Interviewer: What chemical problem does this site pose?

Designer: The target, a Trm112p-domain-containing protein from Agaricomycetes, mixes greasy helical surfaces with loops carrying both kinds of charge. A nanobody has to cover the hydrocarbon while leaving polar groups access to partners or water. Every structure and binding verdict here comes from computation, with no experimental measurement behind it.

Interviewer: The target sequence is: MVRLITHNILACHAKGCTSNNFPLQFQDVSIELREAEFNADFLRGFLPRLEWPALVGAARQLGDTSLPEEQPEMIDDEFLQKLHHVLLEIHVEEGAMVCPNCKHVYPISNGIPNMLLAEHEIG

The starting nanobody is: QVQLVESGGGLVQAGGSLRLSCAASGFTFLFADTYWYRQAPGKEREWVAAIAMGDYETEYADSVKGRFTISRDNAKNTVYLQMNSLKPEDTAVYYCYVLYSRGYWGQGTQVTVSA

Predicted complex (target, then binder):
Amino acid sequence: MVRLITHNILACHAKGCTSNNFPLQFQDVSIELREAEFNADFLRGFLPRLEWPALVGAARQLGDTSLPEEQPEMIDDEFLQKLHHVLLEIHVEEGAMVCPNCKHVYPISNGIPNMLLAEHEIG
Amino acid sequence: QVQLVESGGGLVQAGGSLRLSCAASGFTFLFADTYWYRQAPGKEREWVAAIAMGDYETEYADSVKGRFTISRDNAKNTVYLQMNSLKPEDTAVYYCYVLYSRGYWGQGTQVTVSA
Repeated sequence: MVRLITHNILACHAKGCTSNNFPLQFQDVSIELREAEFNADFLRGFLPRLEWPALVGAARQLGDTSLPEEQPEMIDDEFLQKLHHVLLEIHVEEGAMVCPNCKHVYPISNGIPNMLLAEHEIG
Repeated sequence: QVQLVESGGGLVQAGGSLRLSCAASGFTFLFADTYWYRQAPGKEREWVAAIAMGDYETEYADSVKGRFTISRDNAKNTVYLQMNSLKPEDTAVYYCYVLYSRGYWGQGTQVTVSA
């Protein structure tokens, strides 16, 4: 169940990787669109945590260009519907996420990210 | 400071039930994807169940579908795993895993299912 909302909150956590470790880079991914129940209160609550450049970049890589380059100052229902679709309805089913700093690979299989680290990789 | 504490493990006979809890501090489950994993002796840690933020979509490993239910209580900042119709092959240490800026593991809770 990796979605763009998941990608937007996730940084590399390999031992010693503490800078330039976000966003993780999608590699060889496949996606599936799935409808999700719209919840405006959840989305408004998530906005302070949202990393906008990472979201737009990831969305465009996956074929969705509906979000503006800059985060809007005014939040209306039309914007929240677009945000909902991009954050919650684009699922990554197969592939990987790769750290831009240390190049650690986090595989995705059946929508589940493998975030396990070997003992020597845990910081 | 993010902390995860699992509880609710124990010894149970086959066919029985247990409810595991994962209590969090330092973040809210409202804005995190949460997973249960388990590790049986001599095996690799494996995914069991997941609950997504936002719409609370749940997913399950095939081996537990229809028997296990993941849920959350936002007021208590706690995620649960209800395990029904337990089998000896469900014997493992169960781990809560949370994706919140990075991955965080709990310490695990032992579940033992006797024949």

Numbering runs sequentially along each chain, with no antibody scheme. How does the binder sit?

Designer: Its Phe31, in CDR1, lies against the target's Phe42, Gly45, Phe46 and Arg49. CDR2 meets the target's N-terminal stretch, and CDR3 runs along target residues 9 to 13. This is our first reference, the best design so far, on which new swaps are made.

Interviewer: What does Asp33Glu + Tyr97Glu do?

Designer: Predicted affinity stays about level, so the reference stands. In CDR1, Glu33 keeps the hydrogen bond to target Thr6 and adds a salt bridge to Arg3. In CDR3, Glu97 gives up tyrosine's packing on target Met115. Gain and loss may cancel.

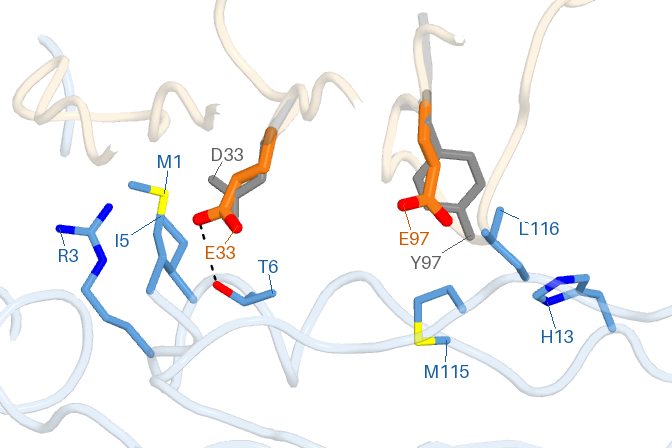
Asp33Glu + Tyr97Glu near target Arg3, Thr6 and Met115, with old side chains gray, new ones orange and target residues blue. Dashes in these pictures mark polar contacts in a single prediction; some don't hold up in repeat predictions, and the text doesn't count them.

Interviewer: And Asp33Glu + Ala52Gly + Arg102Lys?

Designer: The set is predicted to be harmless, though no advance. Glu33 again bonds to target Thr6, this time without the salt bridge. Gly52 in CDR2 and Lys102 in CDR3 loosen contacts with target Met1 and His13, respectively.

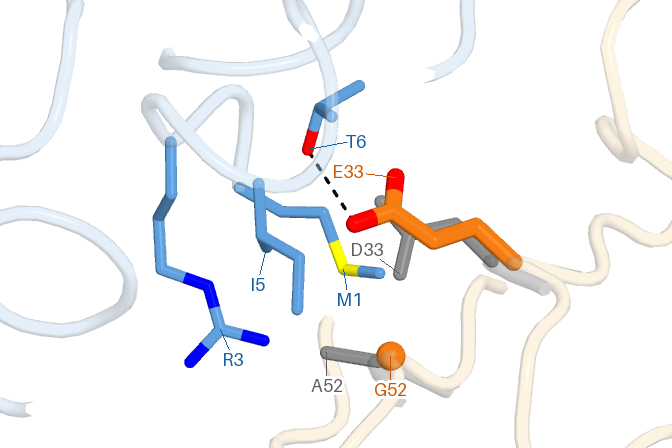
Asp33Glu + Ala52Gly beside target Met1, Arg3 and Thr6.

Interviewer: What about Phe31Leu + Tyr97Phe?

Designer: That is expected to reduce affinity. Phe97 still meets target Met115, but Leu31 holds only Phe46 and Arg49, releasing Phe42 and Gly45. Leucine probably covers this helix less well than a flat ring.

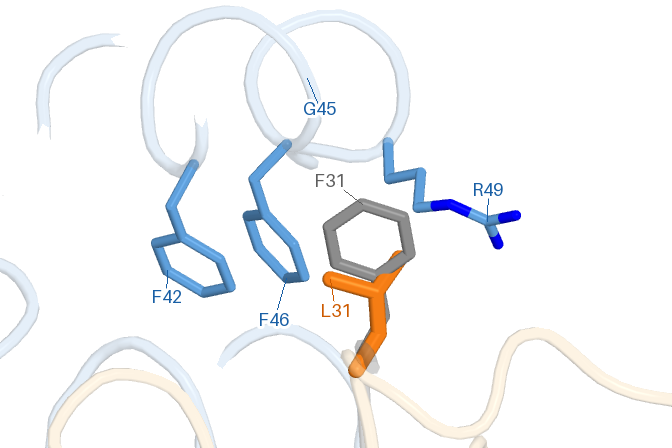
Phe31Leu facing target Phe42, Gly45, Phe46 and Arg49.

Interviewer: How does Asp33Ser + Gly103Ile fare?

Designer: The pair is predicted to be harmful. Ile103 adds CDR3 packing on target His13 and Met115, but the short, neutral Ser33 loses the hydrogen bond to Thr6. That loss, with weaker packing elsewhere, may outweigh the gain.

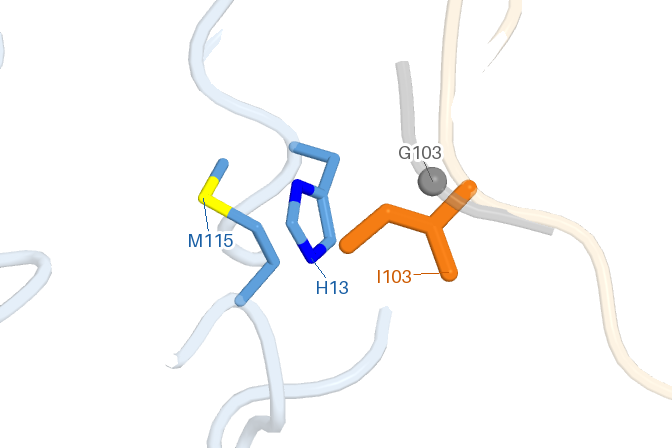
Gly103Ile beside target His13 and Met115.

Interviewer: Take Met53Phe + Gly54Pro + Glu57Pro, all in CDR2.

Designer: These are expected to reduce affinity. Phe53 keeps the backbone hydrogen bond to target Arg3 and trades Ile9 for Phe46, while Pro54 adds packing on Ile5, Phe42 and Leu88. However, Pro57 forfeits a salt bridge to target Arg34, and the binder's Phe31 loses part of its footing. Two prolines may also strain the loop.

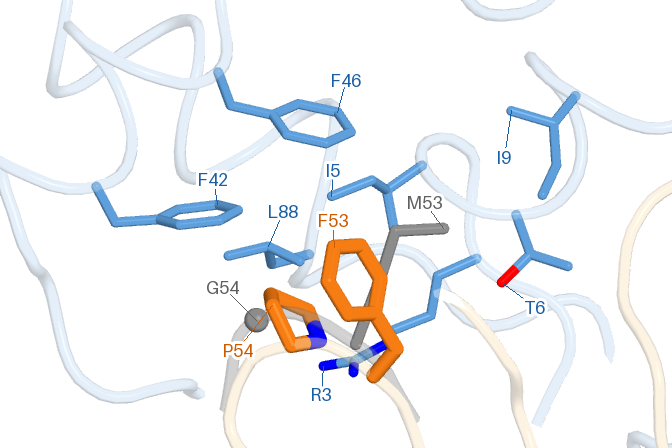
Met53Phe + Gly54Pro near target Ile5, Phe42, Phe46 and Leu88.

Interviewer: What happens with Leu30Phe + Ser101Ala?

Designer: The prediction is that they are harmful. Phe30 gains CDR1 contact with target Phe42, but Ala101 in CDR3 keeps its backbone hydrogen bond only to Ile9, losing the one to Ala11. A side chain can perhaps influence how its backbone pairs.

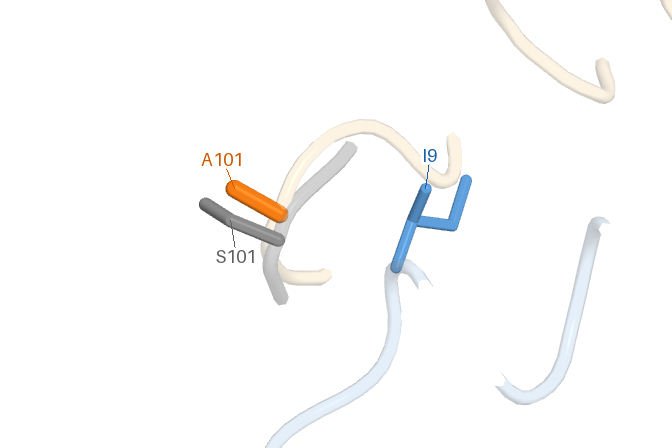
Ser101Ala beside target Ile9.

Interviewer: And Asp55Glu + Tyr100Lys?

Designer: Affinity is expected to fall. Glu55 in CDR2 exchanges the salt bridge to target Arg3 for a hydrogen bond to Glu37's backbone. Lys100 in CDR3, like tyrosine, only grazes target Ile9, though its positive charge might be unwelcome near Arg49.

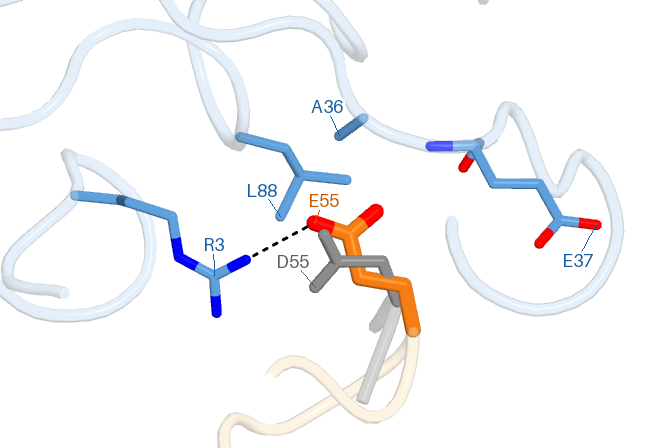
Asp55Glu near target Arg3, Ala36 and Glu37.

Interviewer: Consider Leu30Met + Phe31Gly.

Designer: This design is expected to reduce affinity. Met30 reaches target Phe42, but Gly31 has no side chain to cover the four helix residues under the old ring. The neighbour apparently cannot compensate.

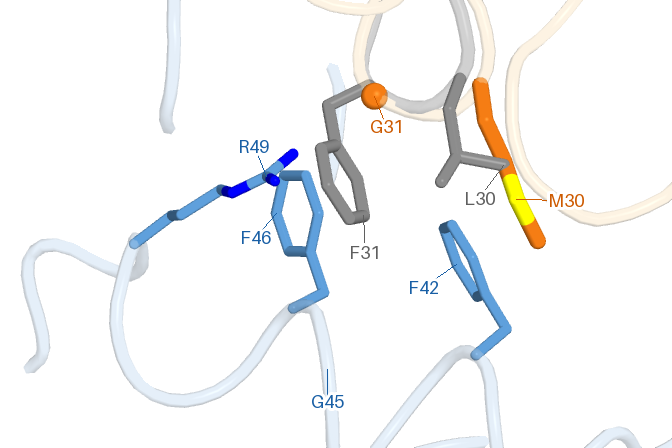
Leu30Met + Phe31Gly facing target Phe42, Gly45, Phe46 and Arg49.

Interviewer: What about Tyr100Asp + Gly103Pro?

Designer: Together they are expected to enhance affinity, and this becomes the reference. Pro103 rests on target His13, which glycine only brushed, and may stiffen CDR3. Asp100 makes little contact, though its charge could suit nearby target Arg49. Neither swap can take sole credit.

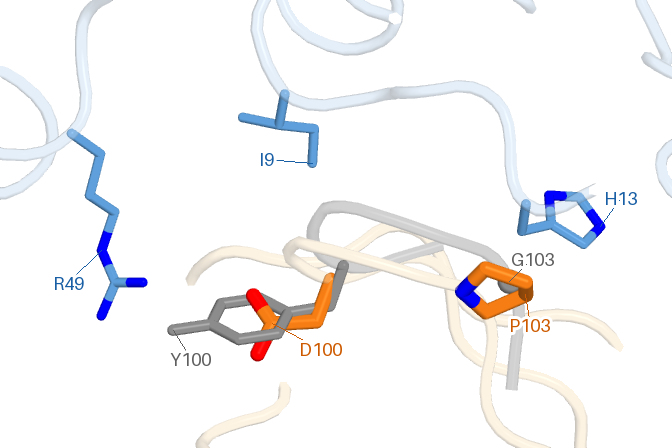
Tyr100Asp + Gly103Pro near target Ile9, His13 and Arg49.

Interviewer: How about Leu30Ser + Ala52Phe + Leu99Asp?

Designer: The trio is predicted to be helpful, and all three carry forward. Ser30 stays peripheral, Phe52 puts a larger surface against target Met1, and Asp99 in CDR3 keeps Leu10 but releases Met115. The binder's Asp33 gains a salt bridge to Arg3 and its Met53 adds Ile9 and Phe46, while its Glu59 loses the bridge to Arg34. Better seating of the loops may explain the gain.

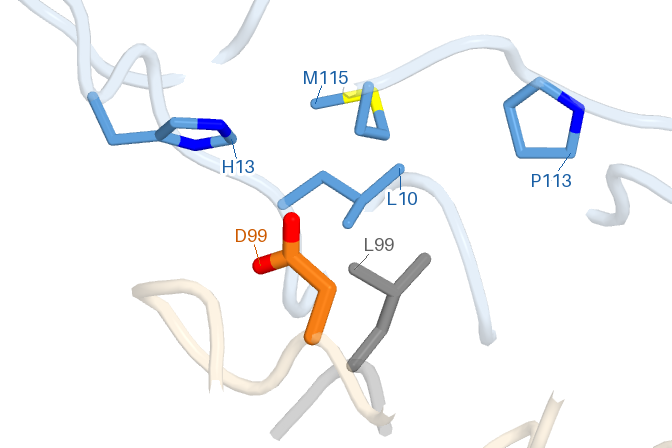
Leu99Asp near target Leu10, His13 and Met115.

Interviewer: And Phe31Asp + Asp100Asn?

Designer: They are predicted to be harmful. Asp31 forms a salt bridge with target Arg49 but abandons Phe42, Gly45 and Phe46, and the binder's Asp33 loses its bridge to Arg3. Asn100 remains marginal. An exposed ion pair is probably poor payment for buried aromatic surface.

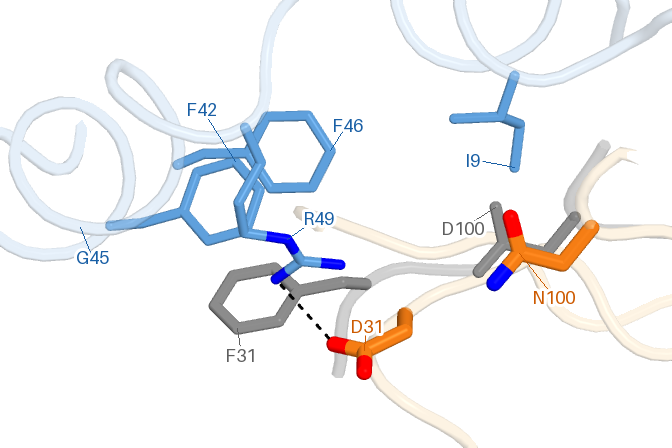
Phe31Asp + Asp100Asn near target Ile9, Phe42, Phe46 and Arg49.

Interviewer: What does Asp55Gly + Asp99Asn do?

Designer: It is expected to enhance affinity, giving a new reference. Gly55 surrenders both the salt bridge to target Arg3 and the packing on Ala36, while Asn99 still lies on Leu10, so contacts don't explain the gain. Possibly a neutral amide costs less to bury, or glycine eases the CDR2 turn.

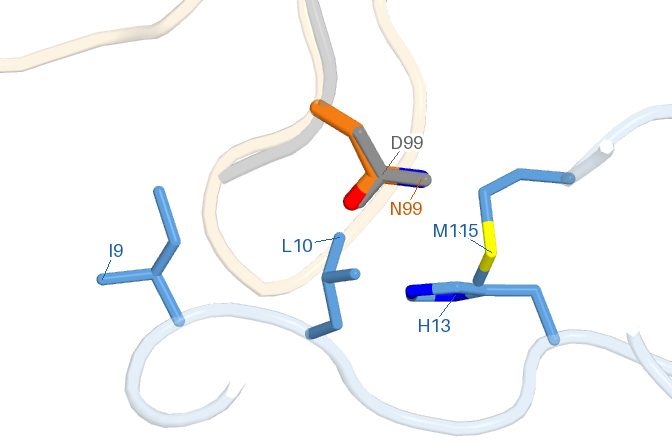
Asp99Asn near target Ile9, Leu10 and Met115.

Interviewer: Take Tyr35Gly + Phe52His.

Designer: That is expected to reduce affinity sharply. His52 hydrogen-bonds to target Met1's backbone and meets Arg3, but leaves Ile112, which Phe52 covers in the reference. The binder's Met53 also loses Ile9 and Phe46. Tyr35, in CDR1, only skims target Ile112 and Pro113 by now, yet removing it may leave a cavity or undermine neighbouring side chains.

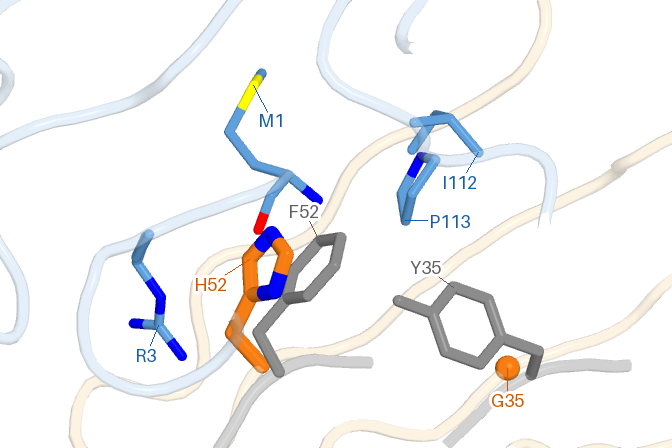
Tyr35Gly + Phe52His near target Met1, Arg3, Ile112 and Pro113.

Interviewer: What about Ser30Trp + Phe31Lys + Asp33Asn?

Designer: These are predicted to be very harmful, and the complex is too uncertain to read new contacts from. The swaps remove the ring on the target helix and the charge paired with Arg3. Lys31 might also repel target Arg49.

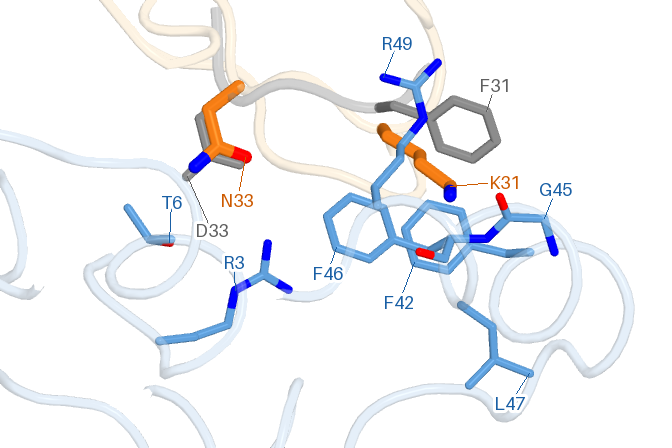
Phe31Lys + Asp33Asn, laid onto the earlier design's pose, near target Arg3, Thr6, Phe46 and Arg49.

Interviewer: And Tyr35Lys + Gly54Leu + Ser101Phe?

Designer: A large drop in affinity is predicted, again with no reliable binding geometry. Lys35 could put charge near greasy target Ile112, Leu54 could crowd the CDR2 turn, and Phe101 could disturb the backbone bond to Ile9. All three explanations are guesses.

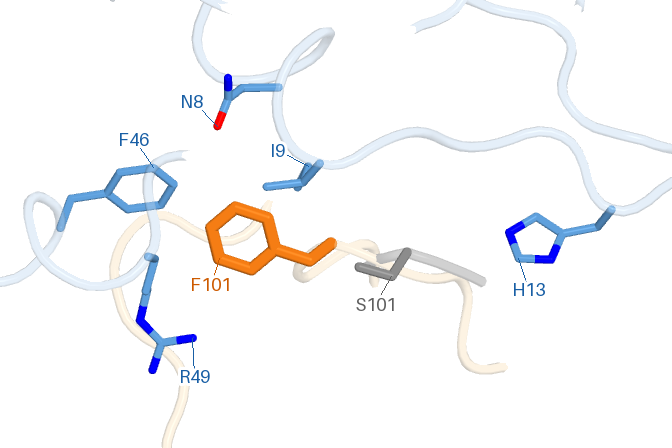
Ser101Phe, laid onto the earlier design's pose, near target Asn8, Ile9 and His13.

Interviewer: How does Phe31Leu + Asn99Ser fare?

Designer: It is expected to reduce affinity greatly. Leu31 again loses target Phe42 and Gly45, and the smaller Ser99 slips off Leu10. Two patches loosen at once, which may account for the size of the drop.

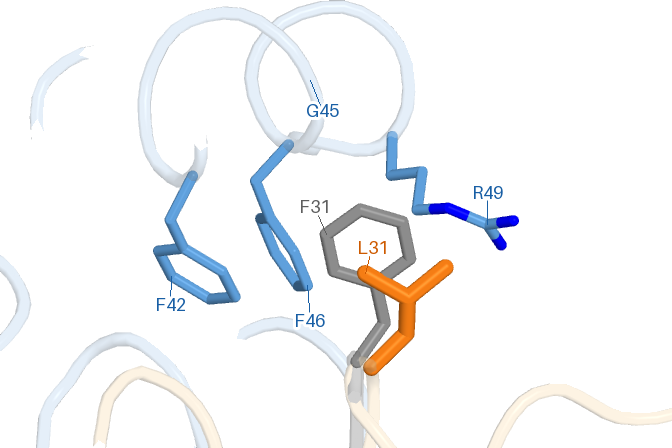
Phe31Leu against target Phe42, Gly45, Phe46 and Arg49.

Interviewer: What about Phe52Leu + Asp100Val?

Designer: The pair is predicted to be harmful. Leu52 keeps target Met1 and touches Arg3 but, like histidine, misses Ile112. Val100 makes no lasting contact and removes a negative charge near target Arg49. Either change could contribute.

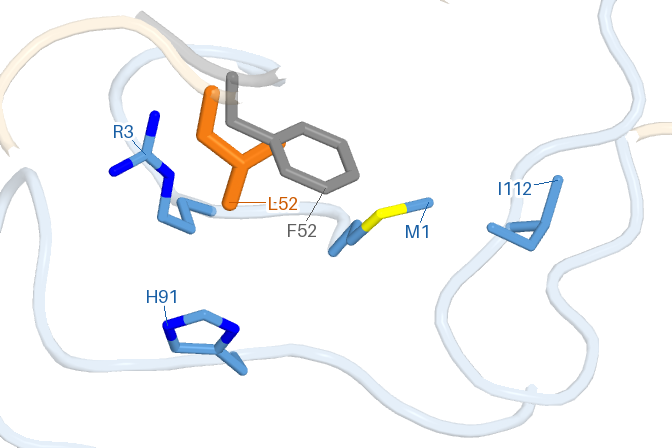
Phe52Leu near target Met1, Arg3 and Ile112.

Interviewer: Which design comes out best overall?

Designer: The one carrying Leu30Ser + Ala52Phe + Asp55Gly + Leu99Asn + Tyr100Asp + Gly103Pro. Its predicted affinity is far better than the start's, and its interface is modelled with confidence.

Its sequence is: QVQLVESGGGLVQAGGSLRLSCAASGFTFSFADTYWYRQAPGKEREWVAAIFMGGYETEYADSVKGRFTISRDNAKNTVYLQMNSLKPEDTAVYYCYVNDSRPYWGQGTQVTVSA

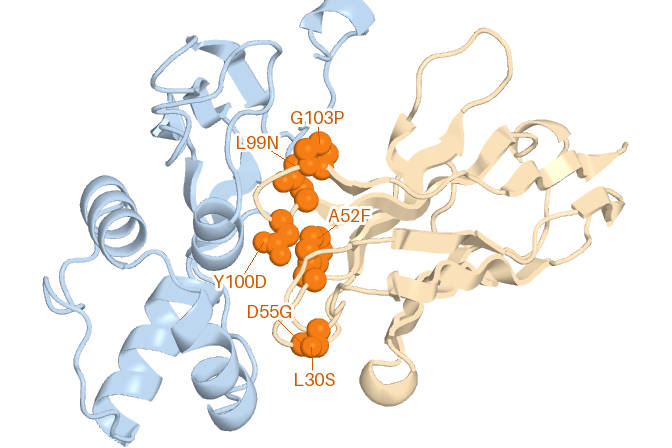
The final complex, with the target pale blue, the binder pale orange and side chains that differ from the start as orange spheres.

Interviewer: So what does this target want from a binder?

Designer: The predictions favor a hydrophobic centre: the binder's Phe31 across the target helix from Phe42 to Arg49, its Phe52 spanning Met1 and Ile112, and its flexible Met53 among Ile5, Ile9, Phe42 and Phe46. They favor an acid at binder position 33 for target Thr6 and Arg3. In CDR3, they favor Asn99 on target Leu10, Ser101 pairing with Ile9's backbone and Pro103 on His13, with Asp100 at the edge. Framework Tyr37, Trp47 and Trp105 complete the cover over target Ile112 and Leu116.

Designs that replace Phe31, Phe52, Tyr35 or Gly54, or neutralize position 33, all fare worse in the predictions, although each includes other swaps. Above all, the models argue against trading broad aromatic packing for a lone salt bridge or hydrogen bond.